# Designing an antibody Fv against a DUF4325 domain-containing protein

Our target was a DUF4325 domain-containing protein from Alphaproteobacteria.

Target sequence: MKISISRDFSPYPAGRTIKDGPNNGTRFRTEFLVPALQKSVTSGEKVIVDFDEVRSFGTSFLEEAFGGLVRVEGFDKKELMSRLEIEALKPVYQTYKRLAFKYISDAKPDKKAS

Starting Fv, with VH and VL each numbered sequentially: VH: QVQLQESGPGLVKPSETLSLTCTVSGGSISNGLYYWGWIRQPPGKGLEWIGSIYYSGSTDYNPSLKSRVTISVDTSKNQFSLKMNSMTAADTAVYYCARALRFYWIILSGKSSRFVNYWGQGTLVTVSS VL: QSALTQPPSVSGAPGQRVAISCTGSSALIDSGIGVHWYQQLPRTAPKLLIYGNSDRASGVPDRFSGSQSGTSASLVITGLQPEDEADYFCQSYDSSLKALVFGTGTKVTVL

Structure prediction before any mutation:
Amino acid sequence: MKISISRDFSPYPAGRTIKDGPNNGTRFRTEFLVPALQKSVTSGEKVIVDFDEVRSFGTSFLEEAFGGLVRVEGFDKKELMSRLEIEALKPVYQTYKRLAFKYISDAKPDKKAS
Amino acid sequence: QVQLQESGPGLVKPSETLSLTCTVSGGSISNGLYYWGWIRQPPGKGLEWIGSIYYSGSTDYNPSLKSRVTISVDTSKNQFSLKMNSMTAADTAVYYCARALRFYWIILSGKSSRFVNYWGQGTLVTVSS
Amino acid sequence: QSALTQPPSVSGAPGQRVAISCTGSSALIDSGIGVHWYQQLPRTAPKLLIYGNSDRASGVPDRFSGSQSGTSASLVITGLQPEDEADYFCQSYDSSLKALVFGTGTKVTVL
Repeated sequence: MKISISRDFSPYPAGRTIKDGPNNGTRFRTEFLVPALQKSVTSGEKVIVDFDEVRSFGTSFLEEAFGGLVRVEGFDKKELMSRLEIEALKPVYQTYKRLAFKYISDAKPDKKAS
Repeated sequence: QVQLQESGPGLVKPSETLSLTCTVSGGSISNGLYYWGWIRQPPGKGLEWIGSIYYSGSTDYNPSLKSRVTISVDTSKNQFSLKMNSMTAADTAVYYCARALRFYWIILSGKSSRFVNYWGQGTLVTVSS
Repeated sequence: QSALTQPPSVSGAPGQRVAISCTGSSALIDSGIGVHWYQQLPRTAPKLLIYGNSDRASGVPDRFSGSQSGTSASLVITGLQPEDEADYFCQSYDSSLKALVFGTGTKVTVL
């Protein structure tokens, strides 16, 4: 299952919540990433997130969308890394790909998660 | 590759408490993707959902069984458990532990379902004097 | 409590088509929640077959298909084979009770 951030969501993803704008990390996580990861469990297909043609990335967006899979949703890191791929052709997108996986790796479940 | 293994007694006397444990291997029980459930099947009959637990400890129970059922989770042992009080012959069944998945059906609707994407092998529990 | 009703049995010769119905309330079947299906071979645990009305689980042959219309869901097996002889259960989710609701079950016999 492939999700293009630029085509399916926004070429200008930014911020964490609706308070920061409509194309925020919480919305991408809850409306795109979580449903796709749930479907990946039953289909066996990986979730491929395509970073190409995004015009600007906020680091807050990346941490909220990807780090939030662990921090907010409580997902297991090893399972996430086995199911999730990021396509990034240009060097700038490869830098953001590494940062997204670093946010997953560094995240810890929120104490108030339920 | 996840594995679910039921353990516990195969024979329980009437009025006593059933205690079963499900050991999860090949994956973590501390995982917000899943609910962990118990389902039973009397010999030659249909499937009955008993209840489910989230890794945080939040539980949901079949209303017809709720008064005598407790489900618990021990994340440090990667296990979840079933206790069922006041057993009778009608409770004789194969007991399955199960991993259920929350299915987010329509991105914009926000609707979700749950279904079992992996079943344990099952363990027969006979209630007999 | 909510109920899902299935025929007790259906049968067909090898190569034929059989269909299994699952009927229930609008909340259980015609609400966007989705109907799921399990296959239970003799003396084994159930196995997920179809989820979300029509999506096949990994490794399930495409001769198994599911659909939903109104308050009825259907599992169809085309090209029936001897190994398809099993019990089949539909399942829905009652969102108000947060409960899994299983159908009454259908035995498929291959003649």

None of these binders was made or assayed, so every structure and binding effect here is a prediction.

## 1. VH positions 101, 104 and 117

We began with three substitutions in CDR-H3 of VH: L to V at position 101, Y to W at position 104 and N to R at position 117. Predicted affinity fell sharply.

Originally, VH L101 rested against the target's Q38 and V41, VH Y104 lay on P35 and hydrogen-bonded through its backbone to Q38, and VH N117 grazed V41 and T42. The mutant could not be placed reliably on the target, and we could not single out a culprit. The starting Fv remained the working design.

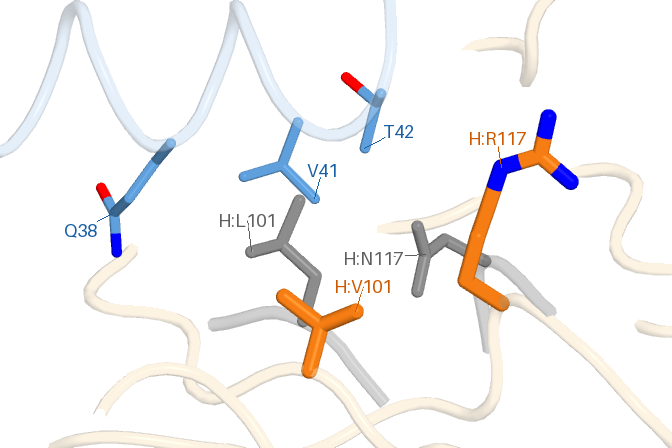
L to V at VH position 101 and N to R at VH position 117 beside target Q38, V41 and T42, with old side chains gray, new ones orange and target residues blue. Only one of the repeated predictions is pictured each time, with dashes for its possible hydrogen bonds; only those that persist from model to model count as bonds in the text.

## 2. VH position 102

Changing R to N at position 102, in CDR-H3, was predicted to weaken binding. The arginine's backbone had hydrogen-bonded to the target's Q38, whereas asparagine only brushed that residue. Both have the same backbone atoms, so the side chain may have mattered by helping to position the loop. We kept arginine.

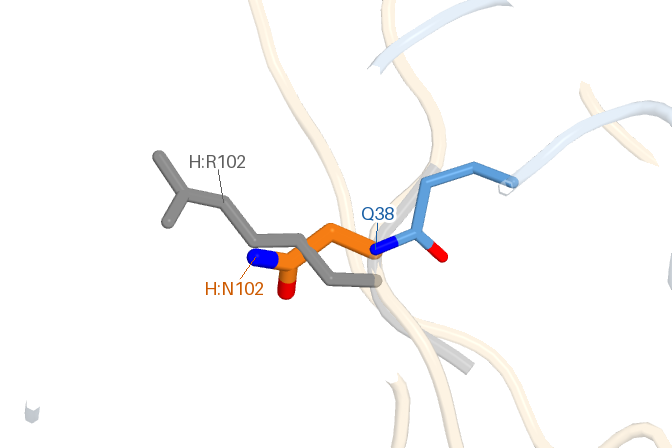
R to N at VH position 102, with target Q38.

## 3. VH position 34

In CDR-H1, Y to F at position 34 brought a large predicted loss. VH Y34 had sat against the target's V41 and E79 and hydrogen-bonded to E79; with phenylalanine, no dependable binding pose emerged.

Notice how little changed: the ring stayed and only the hydroxyl went. That suggested the bond to the glutamate was an anchor, and the tyrosine stayed.

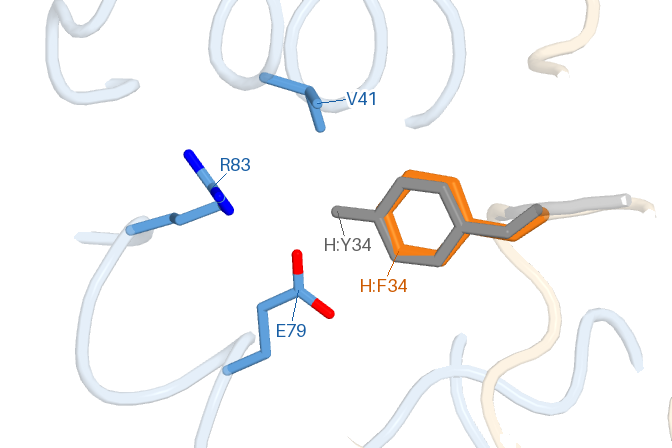
Y to F at VH position 34, with target V41, E79 and R83.

## 4. VH position 101

The mutant with L to F at position 101 of CDR-H3 was expected to be a much weaker binder. Leucine had nestled against Q38 and V41 on a target helix, but with phenylalanine the arrangement of the complex became uncertain. Both are hydrophobic, so shape was the likely issue: a broad, rigid ring may not fit where leucine did. We retained leucine.

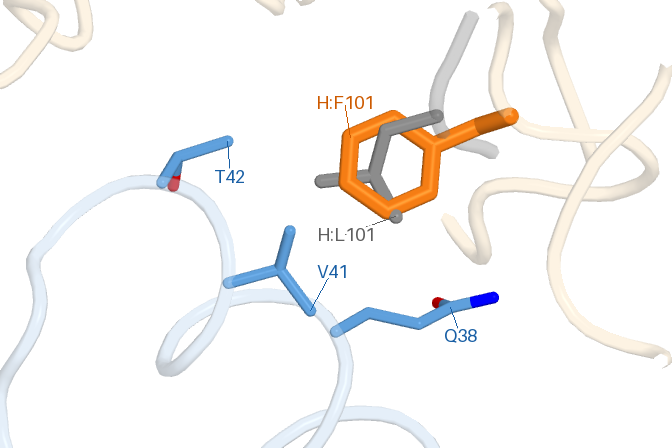
L to F at VH position 101, with target Q38, V41 and T42.

## 5. VL position 55

Over in CDR-L2, predicted affinity dropped steeply with D to L at position 55. VL D55 had formed a salt bridge with the target's K39, and the mutant had no trustworthy pose. Leucine offers a lysine neither an opposite charge nor a hydrogen-bond acceptor, which probably explained the loss. The aspartate was kept.

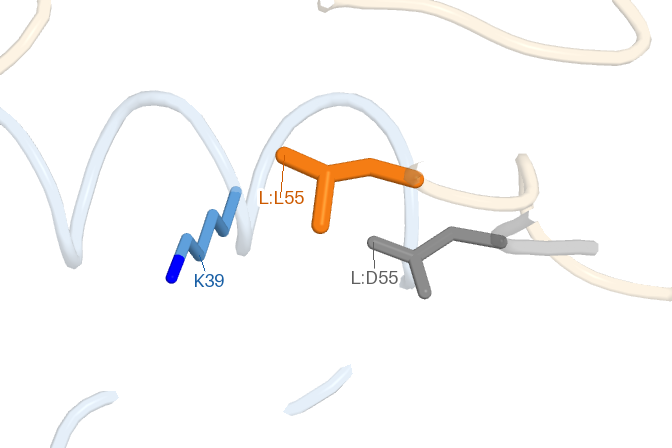
D to L at VL position 55, with target K39.

## 6. VL position 51

In the VL framework, Y to W at position 51 gave a predicted loss. Locally, things looked fine: like tyrosine, tryptophan leaned on the target's T42 and hydrogen-bonded to it, and it also reached K39.

But look across the interface. Although VH F103 gained contact with target Q38, VH S28 and N31 came away from D76, and VH L33 from Q38. The larger ring may have shifted the Fv at the expense of CDR-H1. The working design was unchanged.

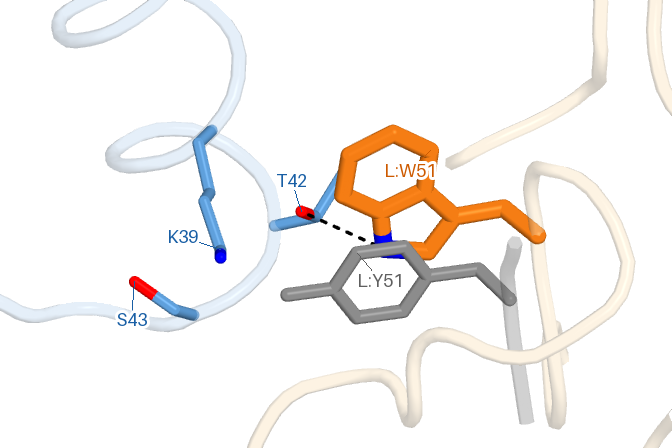
Y to W at VL position 51, with target K39, T42 and S43.

## 7. VH position 104

Y to L at position 104, in CDR-H3, was predicted to strengthen binding. Tyrosine had lain against the target's P35, with a backbone hydrogen bond to Q38, while leucine made only light contact with T30, P35 and Q38.

Those contacts did not explain the gain, though a smaller hydrophobic side chain may have been easier to accommodate beside the helix. This mutant became the working design.

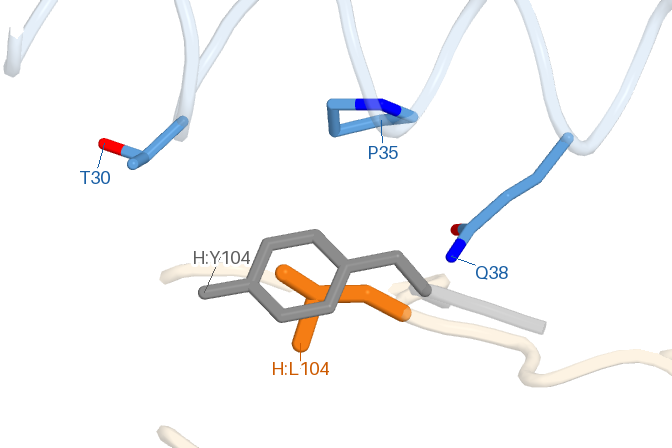
Y to L at VH position 104, with target T30, P35 and Q38.

## 8. VH position 32

With G to R at position 32 of CDR-H1, the Fv was expected to be a far weaker binder. VH G32 had hydrogen-bonded, backbone to backbone, with G74 in a target loop; the mutant could not be convincingly positioned.

Glycine lets backbones approach closely and allows conformations that other residues resist. Arginine probably spoiled one or both of those advantages, and we stayed with glycine.

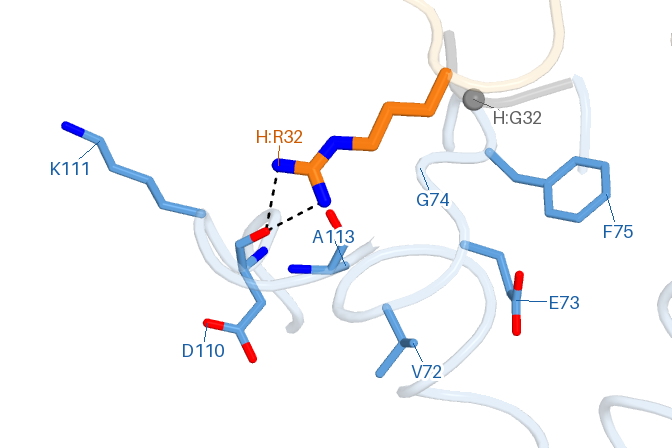
G to R at VH position 32, with target residues including E73, G74 and F75.

## 9. VH position 115

Predicted affinity rose with F to Y at position 115, in CDR-H3. Phenylalanine had simply rested on the target's T42. Tyrosine preserved that contact and added a hydrogen bond to it, while VL Y51 lost its own bond to T42.

So the threonine changed partners. Perhaps the new hydroxyl was better placed for this small polar residue. We carried VH Y115 forward alongside VH L104.

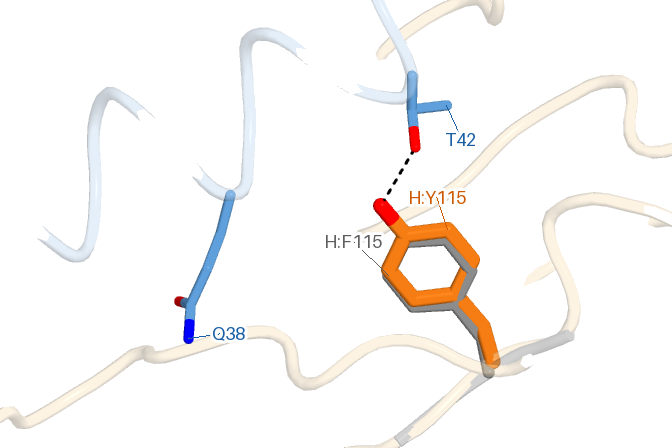
F to Y at VH position 115, with target Q38 and T42.

## 10. VH position 108 and VL positions 30 and 95

This mutant combined L to P at position 108 of VH with D to G at position 30 and S to D at position 95 of VL. Predicted affinity was essentially unchanged.

VH L108, in CDR-H3, had only skimmed the target's E31, and proline made no lasting contact. The VL positions, in CDR-L1 and CDR-L3, had no stable contact before or after. There was apparently little at stake, and none of the three was adopted.

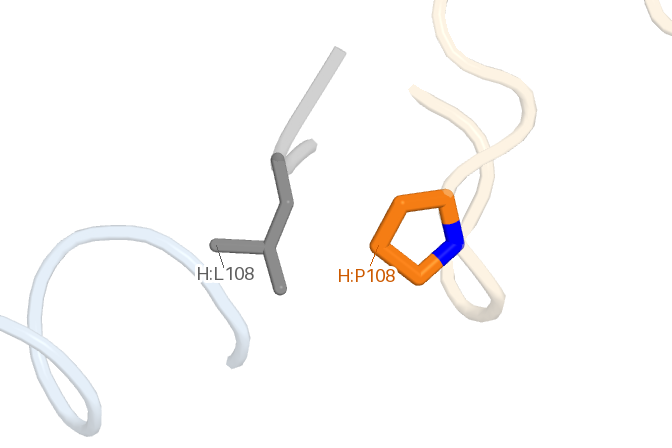
L to P at VH position 108, with the old binder laid onto the new pose and no target residue close enough to draw.

## 11. VH positions 28, 55 and 104

Together, S to Q at position 28, Y to K at position 55 and L to F at position 104 of VH produced a large predicted loss.

In CDR-H1, glutamine gave up serine's faint contact with target D76. In CDR-H2, tyrosine had brushed target G74 and A113, and lysine brushed only G74. In CDR-H3, VH L104 had by now settled against target P35 and Q38, and phenylalanine added V34. These modest changes did not account for so big a drop, nor could we blame any one substitution. All were discarded.

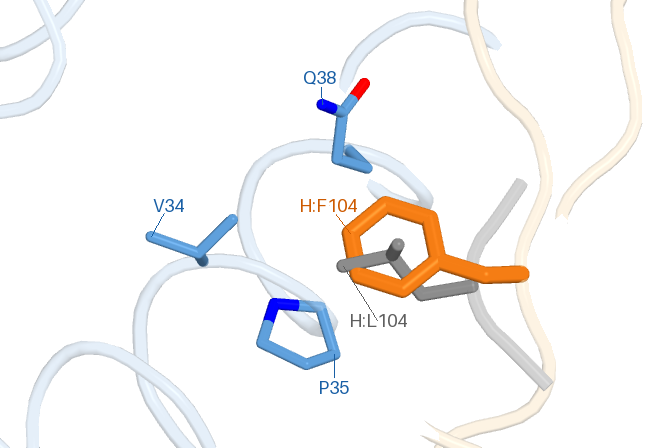
L to F at VH position 104, with target V34, P35 and Q38.

## 12. VH positions 31, 54 and 101

Next came N to K at position 31, Y to S at position 54 and L to V at position 101, all in VH. This mutant was predicted to bind much more weakly.

VH N31, in CDR-H1, had lain against target D76 and hydrogen-bonded to its backbone and to E79. VH Y54, in CDR-H2, had rested on target S114, and VH L101 on V41. Afterwards, no reliable pose remained. Lysine might seem suited to acidic neighbors, but it cannot copy asparagine's compact bonding geometry, and the other substitutions shortened contacting side chains. Any of them could have contributed, and we kept none.

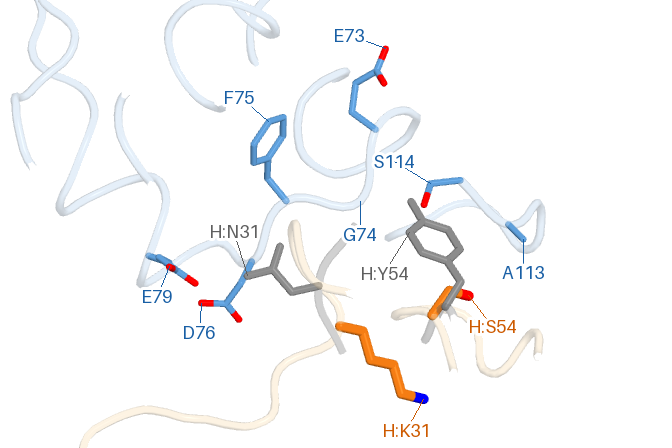
N to K at VH position 31 and Y to S at VH position 54, with target residues including D76, E79 and S114.

## 13. VL position 100

L to F at position 100, in CDR-L3, lowered predicted affinity. Neither side chain consistently touched the target. Elsewhere, VH R102 gained a hydrogen bond to the backbone of target S114, and VH F103 gained contact with V34 and a backbone hydrogen bond to Q38. The effect was presumably indirect, and the added contacts did not explain it. Leucine stayed.

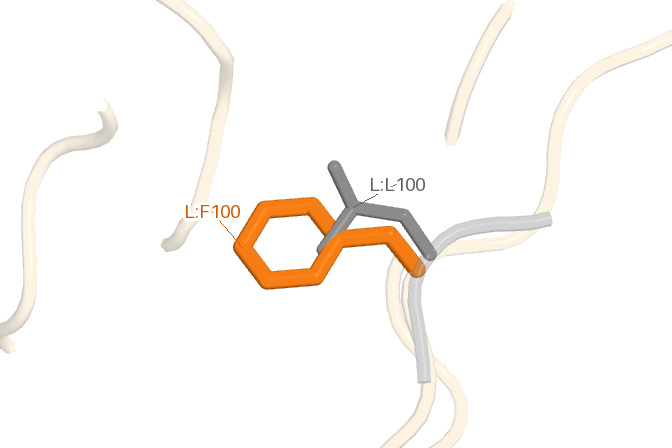
L to F at VL position 100, with no target residue near enough to draw.

## 14. VH position 105

W to F at position 105, in CDR-H3, left predicted affinity about level. Neither ring held a contact with the target, so the smaller one had little to disturb. The working design kept tryptophan.

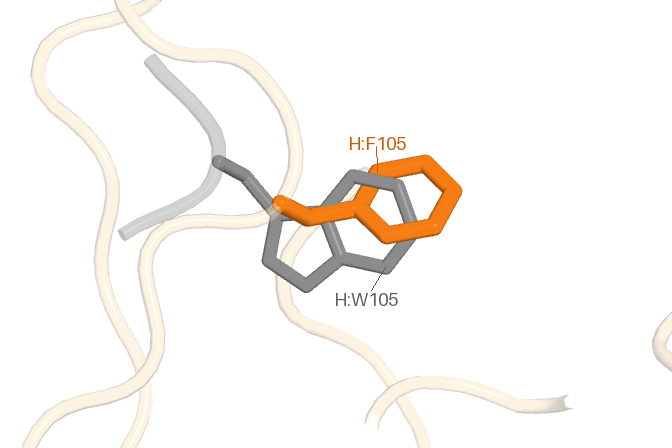
W to F at VH position 105, with no target residue in drawing range.

## 15. VH position 60

In CDR-H2, D to N at position 60 made no appreciable difference to predicted binding. The substitution removed a negative charge, but neither residue engaged the target steadily. We left the working design as it was.

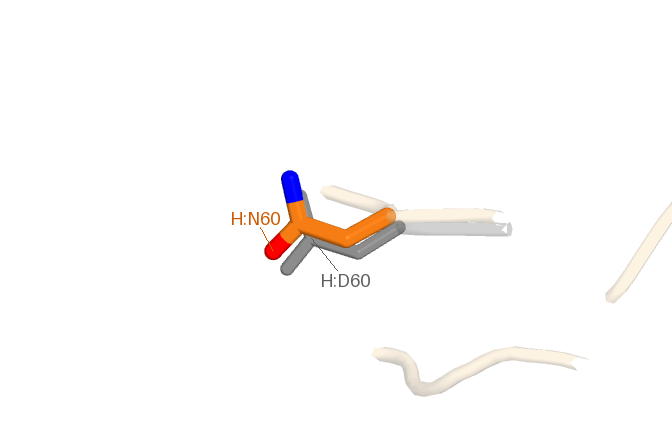
D to N at VH position 60, with no target residue close enough to show.

## 16. VH positions 60 and 105 and VL position 99

Combining D to N at position 60 and W to F at position 105 of VH with A to V at position 99 of VL yielded a predicted gain.

None of these positions had a persistent target contact before or after, so contacts offered no explanation. The VH substitutions had each been neutral alone, but the valine, in CDR-L3, was never tried separately, so the credit belonged to the combination. All three entered the working design.

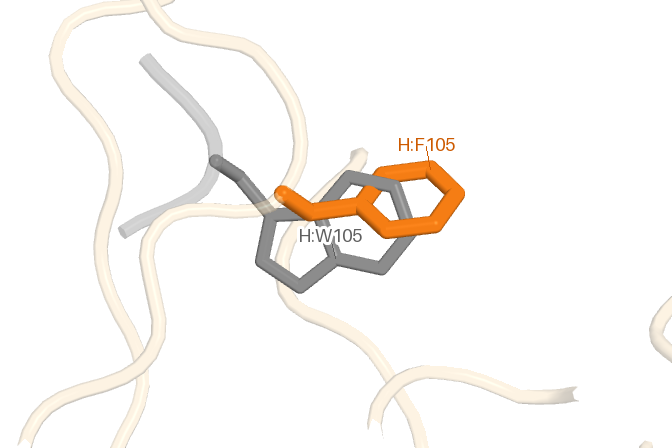
W to F at VH position 105, with no target residue near enough to show.

## What this target wants from a binder

The best design carried N60, L104, F105 and Y115 in VH and V99 in VL. It was expected to be a much stronger binder than the starting Fv, and its interface was modelled with confidence.

Final sequence: VH: QVQLQESGPGLVKPSETLSLTCTVSGGSISNGLYYWGWIRQPPGKGLEWIGSIYYSGSTNYNPSLKSRVTISVDTSKNQFSLKMNSMTAADTAVYYCARALRFLFIILSGKSSRYVNYWGQGTLVTVSS VL: QSALTQPPSVSGAPGQRVAISCTGSSALIDSGIGVHWYQQLPRTAPKLLIYGNSDRASGVPDRFSGSQSGTSASLVITGLQPEDEADYFCQSYDSSLKVLVFGTGTKVTVL

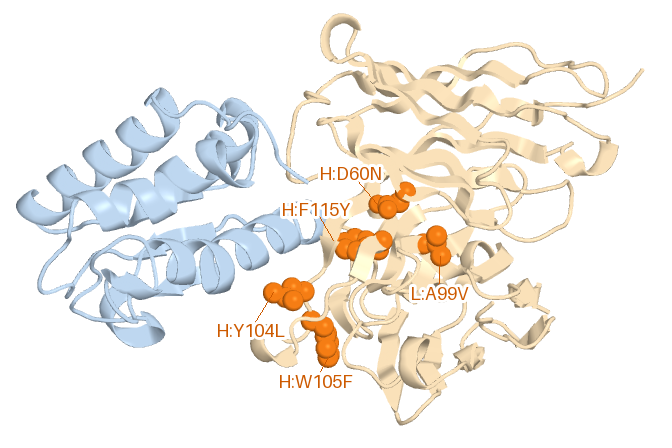
The whole final complex, with the target pale blue, the binder pale orange and side chains that differ from the start as orange spheres.

So what did the predictions favor? Around the target's G74 to E79, they favored a close, hydrogen-bonded CDR-H1: glycine at VH 32 against G74, and tyrosine at VH 34 with its hydroxyl available to E79. VH N31 also bonded to D76 and E79, and VH L33 rested on Q38 and F75, though neither was changed alone.

Along the target helix from P35 to T42, they favored leucine at VH 101 and 104, arginine over asparagine at VH 102, and an acidic side chain at VL 55 for K39. T42 was best served by tyrosines at VH 115 and VL 51, with a backbone hydrogen bond from VL S58.

They argued against removing the hydroxyl facing E79 or the charge facing K39, and against adding bulk at VH 32, VH 101, VL 51 or VL 100. Extra contacts alone did not ensure a predicted gain.